Scientist: Which surface of the target does the nanobody cover? The target is a bacterial CENP-V/GFA domain-containing protein: MLRGACLCDRVSVEVAGPIEHQPEACHCKMCRKQSGHVLAAVNVRRDALAVGGEQHVRWYRSSDKVERGFCSACGSTLFWKPTIEGYEFTAVAMGLFDGPTGLHLSKHTFVGEKGDYYEITDGLPQSDSY

The starting nanobody is: QVQLVESGGGLVQPGGSLRLSCAASGIIGDIRSAGWYRQAPGKQRELVARSYRYFSPDYADSVKGRFTISRDNDKSTVYLQMNSLKPEDTAVYYCNIRYVDAETGYLESSWGQGTQVTVSS

Structure prediction before any mutation:
């Protein structure tokens, strides 16, 4: 079971069972503005994700299809969540997890929108979209 | 291993007071938050109060103004001062801590065994 929390510990996350996906780094402008840099997140099944302190999760609707969750008290980036009916996953920010995750970054998305202040040097796949 | 020992429960008349204590032992590392939850027969466990490092505590609406959570970081102990007790406060009260295990670095959550609080006329 993978566990994490926001900076102030008001919001906690627990992920049951094996995680089916590896984390991805999103370089899109929205992700960079919300997180302060690249957003590395892992898609987890919504039925495997338990959230404690949900009253402190505030959602910002960044498009007609996506909500972004953050802690209302400390501002920690928490979630990227599609609002499409029947979508089964929520992306959880990798920075929330404490201790070894056993996960490895697998690719970079939206690299056409990356900032000029850094380079991608890890040799992982890059895409201009998802 | 972390062990939590609750104490201070008991039988009290309406309007009375109790102070619950939760002493944590075996903790190696940082305690992120600690709190009290309660469960009455046939009901789901509910948050009563939770204390955070550097931030205001959370309280259930039903206990605001009557209950106060506090922590003694030197003793790894969390307290719940319960004043103006009502029959509806009758429940088993559970301590919970969230902490980083200093040996593994994992975030862990531990529960106590519970202490009974009974408020009866």
């Amino acid at each position: 079971m993978l566990r994490g929390a926001c900076l102030c510990d008001r919001v906690s996350v627990e992920v049951a069972g094996p995680i089916e996906h590896q984390p991805e780094a999103c370089h899109c402008k929205m992700c960079r503005k919300q997180s302060g840099h690249v957003l590395a997140a892992v898609n987890v099944r919504r039925d495997a994700l338990a959230v404690g302190g949900e009253q402190h999760v505030r959602w910002y609707r960044s498009s007609d299809k996506v909500e972004r969750g953050f802690c209302s008290a400390c501002g920690s980036t928490l979630f990227w969540k599609p609002t499409i009916e029947g979508y089964e996953f929520t992306a959880v920010a990798m920075g929330l997890f404490d201790g070894p995750t056993g996960l490895h970054l697998s690719k970079h998305t939206f690299v056409g929108e990356k900032g000029d202040y850094y380079e991608i040097t890890d040799g992982l796949p890059q895409s201009d979209s998802y | 291993q972390v062990q939590l020992v609750e104490s201070g429960g008991g039988l009290v008349q309406p309007g009375g007071s109790l102070r619950l204590s939760c002493a944590a032992s075996g903790i190696i590392g940082d305690i992120r938050s600690a709190g009290w939850y309660r469960q009455a027969p046939g009901k789901q466990r509910e948050l009563v109060a939770r204390s955070y490092r550097y931030f205001s505590p959370d309280y259930a609406d039903s206990v605001k103004g009557r209950f106060t959570i506090s922590r003694d970081n030197d003793k790894s102990t969390v307290y719940l001062q319960m004043n103006s007790l009502k029959p509806e406060d009758t429940a088993v009260y559970y301590c919970n801590i969230r902490y980083v295990d200093a040996e593994t670095g994992y975030l862990e959550s531990s529960w106590g065994q519970g202490t009974q609080v009974t408020v009866s006329s």

Colleague: Mostly loops, with residues numbered sequentially along each chain rather than by an antibody scheme. One target loop presents C8, D9 and R10, another D98, G99 and P100, and a short helix adds H56. All the structures and binding changes here come from a computer model rating predicted interfaces, with nothing measured.

Scientist: How does the binder mutant Y52->V + S56->L + Y106->Q fare?

Colleague: It scores below the parent sequence. Binder Y52 lies against target D9 and R10, S56 makes a backbone hydrogen bond to R10, and Y106 covers target G99 and P100. The mutant has no reliable pose. Losing aromatic surface may hurt, but the replacements cannot be judged separately.

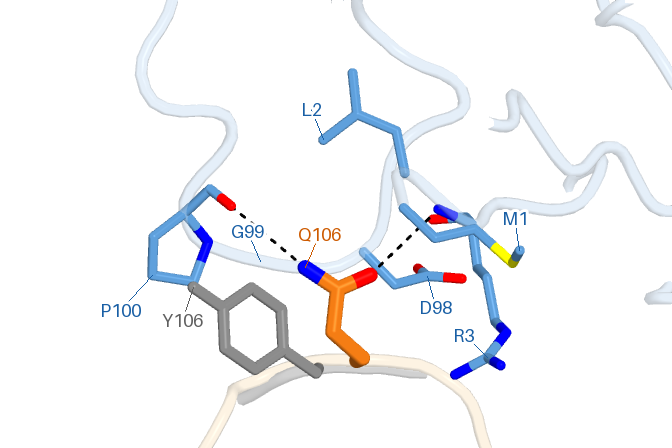
Y106->Q near target D98, G99 and P100, with the old side chain gray, the new one orange and target residues blue. Throughout, dashed lines are the polar contacts of just the one model drawn; the description keeps to bonds found in a majority of the models.

Scientist: What about S56->W + D58->S + G105->V?

Colleague: This also scores below the parent sequence, and its placement is uncertain. Binder D58 forms a salt bridge with target R10 and a hydrogen bond with target H56, while binder G105 bonds backbone to backbone with target G99. Serine drops the charge, and the bulkier tryptophan and valine could disturb their loops.

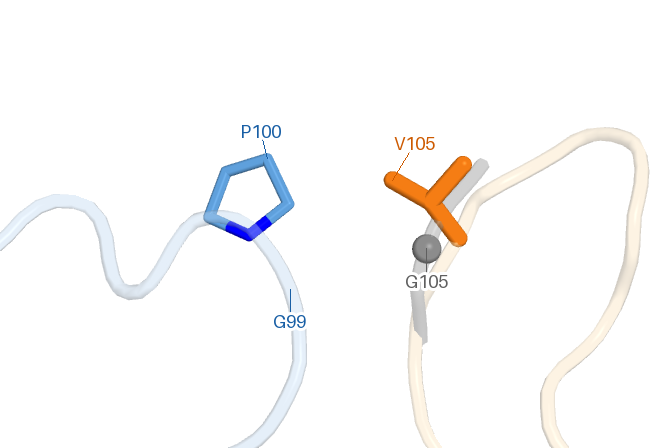
G105->V beside target G99 and P100, overlaid on the parent's pose.

Scientist: And R32->G + R53->K + E103->D?

Colleague: The score falls below the parent's. Binder R32, in CDR1, rests on target D9 and pairs with the charge of target D98, whereas binder R53 and E103 make no lasting contact. Glycine removes that side chain, but with no dependable pose and several replacements, the cause stays open.

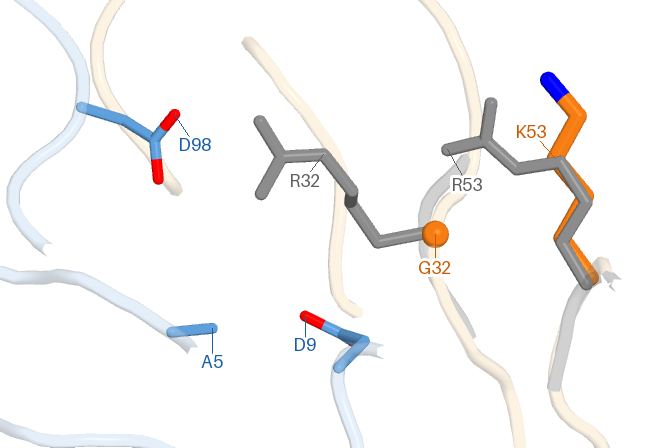
R32->G and R53->K with target A5, D9 and D98, overlaid on the parent's pose.

Scientist: What does T104->E + Y106->N + L107->I do?

Colleague: It lands below the parent sequence. In the binder's CDR3, T104 grazes target P100, Y106 covers G99 and P100, and L107 leans on target G4 and D98. The mutant finds no clear pose. Asparagine may be a poor substitute for a ring lying against proline, though that is not tested alone.

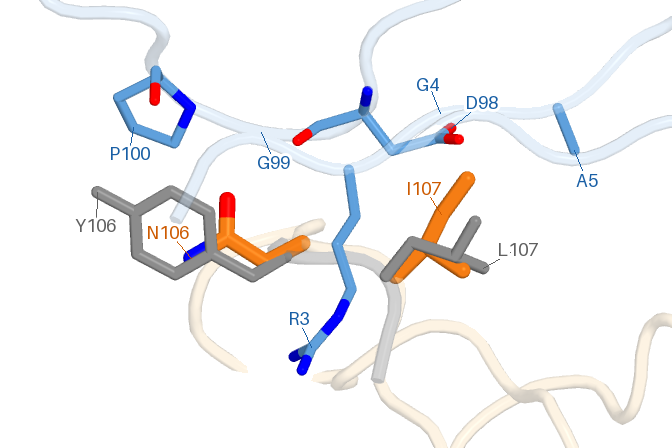
L107->I and Y106->N near target R3, G4, D98 and P100, overlaid on the parent's pose.

Scientist: How about F55->G?

Colleague: That scores far above the parent sequence and takes its place. Binder F55, in CDR2, sits against target C8, while the glycine only brushes target R10. Neighboring binder Y54 gains a backbone hydrogen bond to R10, and binder R98 leaves target S12. Glycine's small size and flexibility plausibly let the loop settle around R10.

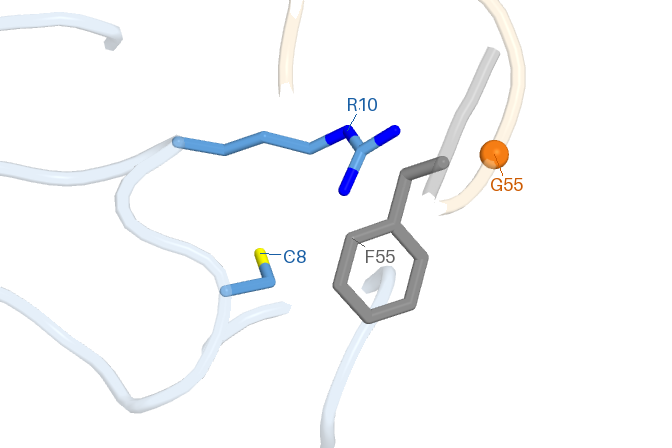
F55->G beside target C8 and R10.

Scientist: With G55 in place, what does S33->F give?

Colleague: A score far below the parent's. Binder S33 nestles against target D9 and hydrogen-bonds to it. Phenylalanine cannot make that bond and needs much more room, which may be why no convincing pose emerges.

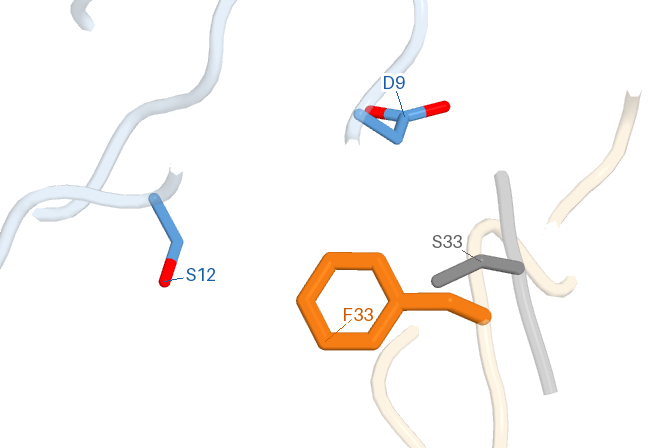
S33->F near target D9 and S12.

Scientist: And S33->R?

Colleague: It too scores far below the parent sequence. Arginine could in principle pair with target D9, yet the serine's close hydrogen bond gives way to an unresolved pose. I infer that a complementary charge cannot make up for excess length here.

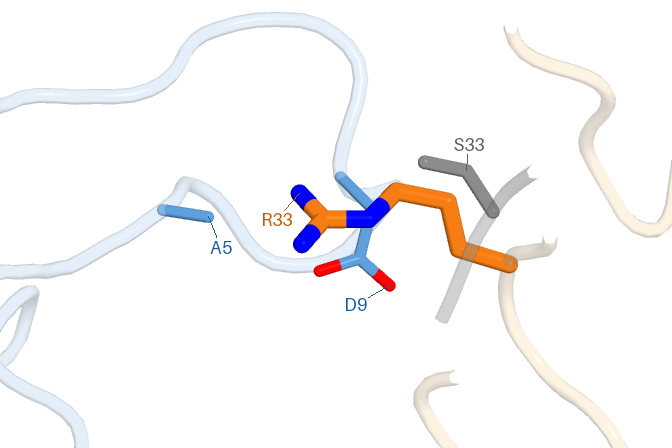
S33->R near target A5 and D9.

Scientist: What happens with D58->H + R98->H + Y106->L?

Colleague: The mutant drops far below the parent sequence and cannot be placed reliably. Binder D58 hydrogen-bonds to target H56, binder R98 holds target D9 through a salt bridge and a bond to its backbone, and binder Y106 covers target G99 and P100. Histidine is mostly neutral and leucine lacks a ring, so any of these sites could suffer.

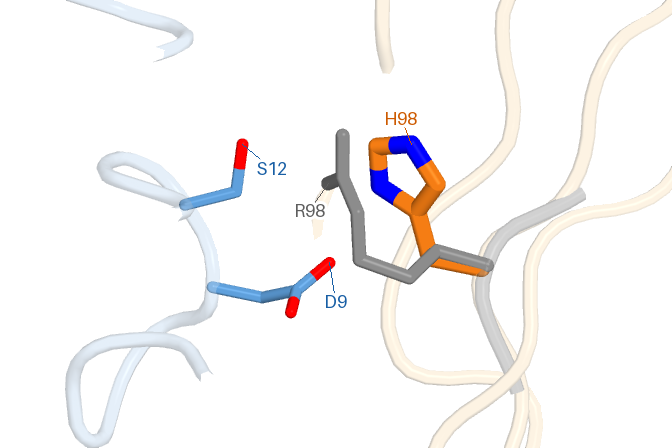
R98->H near target D9 and S12, overlaid on the parent's pose.

Scientist: How does S33->Y compare?

Colleague: Far below the parent sequence, again without a trustworthy pose. Tyrosine keeps a hydroxyl but holds it much farther out than the serine that bonds to target D9. Together with phenylalanine and arginine, this suggests the position has little room.

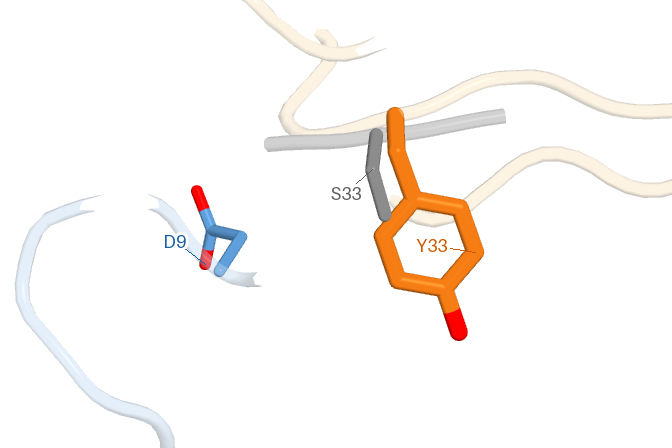
S33->Y beside target D9.

Scientist: What about S33->D + Y52->R + L107->Y?

Colleague: That combination scores far below the parent sequence, with its pose unsettled. Aspartate puts a negative charge where binder S33 bonds to acidic target D9. Arginine removes the ring lying on target D9 and R10, and tyrosine adds bulk by target G4 and D98. Repulsion and crowding are both plausible, but neither is isolated.

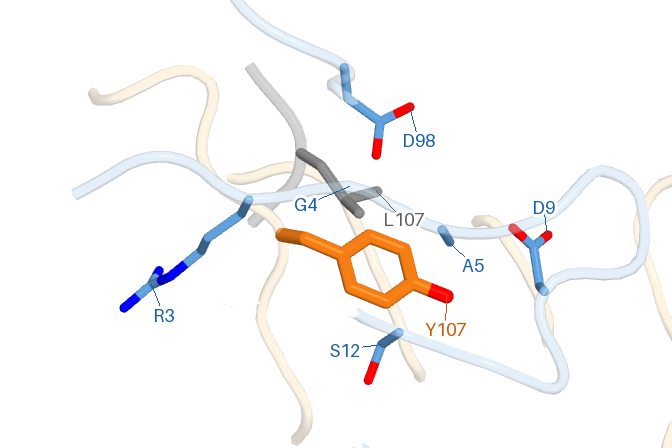
L107->Y near target R3, G4, D9 and D98.

Scientist: And R32->N + Y99->W + L107->A?

Colleague: This scores above the parent sequence, and all three replacements carry forward. Binder N32 stays against target D9 but gives up arginine's salt bridge to target D98. Binder A107 touches target R3 and D98 instead of G4 and D98, while binder W99, like the tyrosine, has no stable contact. Binder V100 now reaches target D98, and binder R98 loses its bond to the D9 backbone. Smaller side chains may allow a closer fit, but the credit belongs to the set.

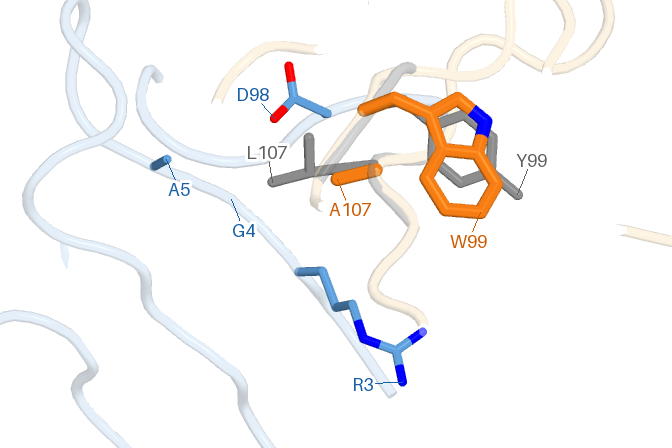
L107->A and Y99->W, shown with target R3, G4, A5 and D98.

Scientist: What does Y54->E do?

Colleague: It scores above the parent sequence and becomes the new parent. Binder position 54 keeps its backbone hydrogen bond to target R10, and the glutamate forms no salt bridge. Elsewhere, binder N32 gains hydrogen bonds to target D9 and the L7 backbone, and binder R98 settles against D9. The binder's V100, G105 and A107 lose contacts with target D98, G99 and R3, respectively. The benefit looks indirect, and the local contacts do not explain it.

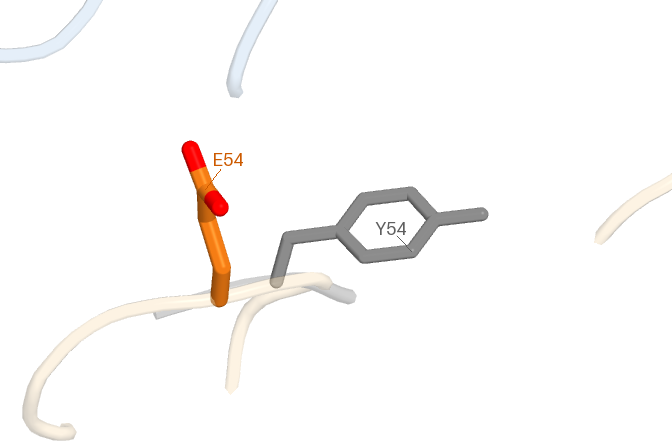
Y54->E, with no target residue close enough to be drawn.

Scientist: How does N32->R + D58->E + A107->L fare?

Colleague: It scores far below the parent sequence. The pose shifts, and binder R32 regains its salt bridge to target D98 but lacks asparagine's hydrogen bonds to target L7 and D9. Binder R98 loses its own bridge to D98, and binder L107 lacks the backbone bond that A107 makes there. Binder E58 reaches target Q55 as well as H56, and binder R98 and G105 recover bonds to the target backbone, yet these gains apparently do not compensate. The longer side chains may be displacing a better arrangement.

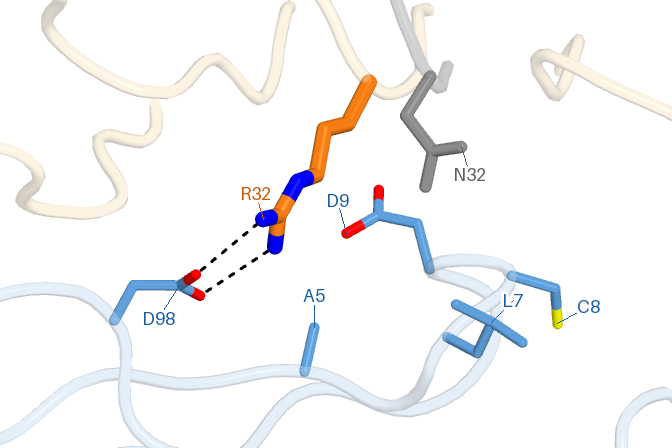
N32->R near target L7, C8, D9 and D98.

Scientist: What about E54->F + D58->N + Y106->P?

Colleague: The result is far below the parent's score, with no well-defined pose. Binder E54 makes a backbone bond to target R10, D58 bonds to target H56, and Y106 lies over target G99 and P100. The mutant removes negative charges from CDR2 and swaps the CDR3 ring for a backbone-constraining proline. Either could matter.

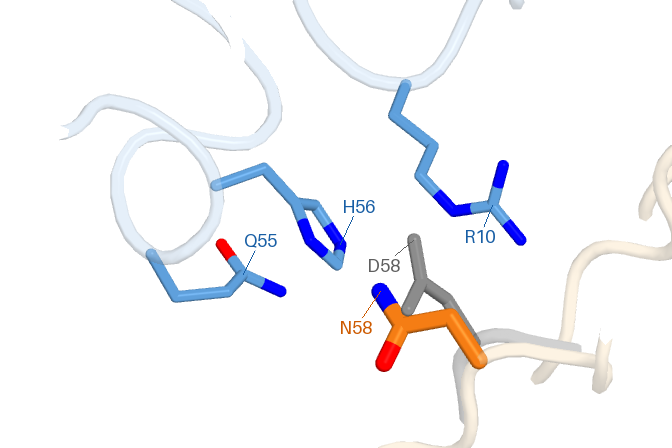
D58->N near target R10, Q55 and H56.

Scientist: And R98->V?

Colleague: That falls far below the parent sequence. Binder R98 forms salt bridges to both target D9 and target D98, linking the two loops. Valine has neither the reach nor the charge, and the model no longer places the binder with confidence. This arginine appears to be an anchor.

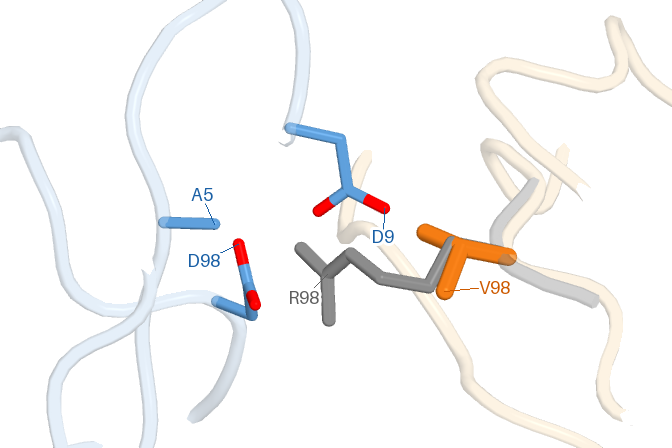
R98->V near target A5, D9 and D98.

Scientist: What does Y52->V give by itself?

Colleague: It scores far below the parent sequence. The binder's tyrosine spans target D9 and R10, whereas valine reaches only R10. Binder D58 gains a salt bridge to R10, but binder A107 loses its backbone bond to target D98. The broad ring seems worth more than the added charge pair.

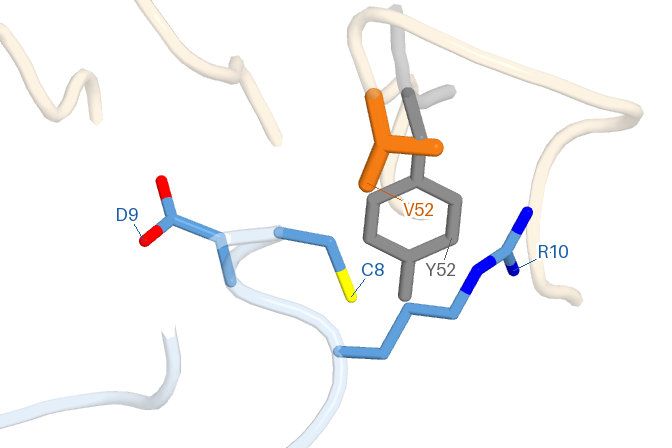
Y52->V beside target C8, D9 and R10.

Scientist: Which design comes out best overall?

Colleague: The one carrying R32->N + Y54->E + F55->G + Y99->W + L107->A. It scores far above the start and has a confidently predicted interface, though whether it really binds is unknown. Its sequence is: QVQLVESGGGLVQPGGSLRLSCAASGIIGDINSAGWYRQAPGKQRELVARSYREGSPDYADSVKGRFTISRDNDKSTVYLQMNSLKPEDTAVYYCNIRWVDAETGYAESSWGQGTQVTVSS

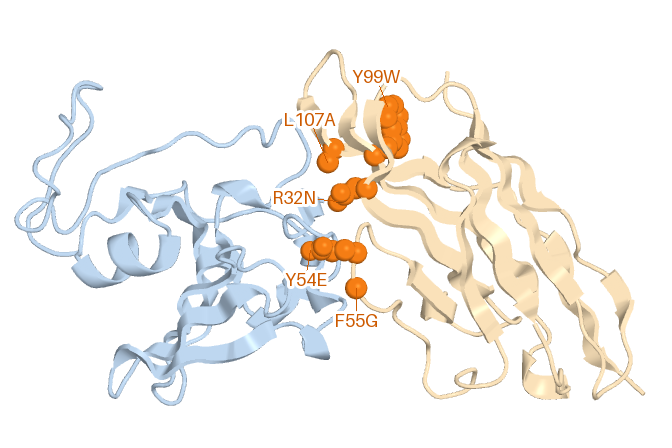
The whole final complex, with the target pale blue, the binder pale orange and side chains that differ from the start as orange spheres.

Scientist: So what does this target want from a binder?

Colleague: The predictions favor surrounding target D9 with a small hydroxyl at binder position 33, an aromatic ring at 52, and an arginine at 98 that also reaches target D98. Along target R10, they favor a CDR2 with glycine at 55 and glutamate at 54, held by backbone hydrogen bonds.

The evidence is less direct for the binder's compact N32 and A107, for D58 against target H56, and for Y106 over target P100, since those positions change only in combinations. The predictions argue against bulk at binder position 33, phenylalanine at 55, and trimming Y52 or R98 to valine. An added salt bridge is no guarantee of stronger predicted binding if the fit around target D9 and D98 suffers.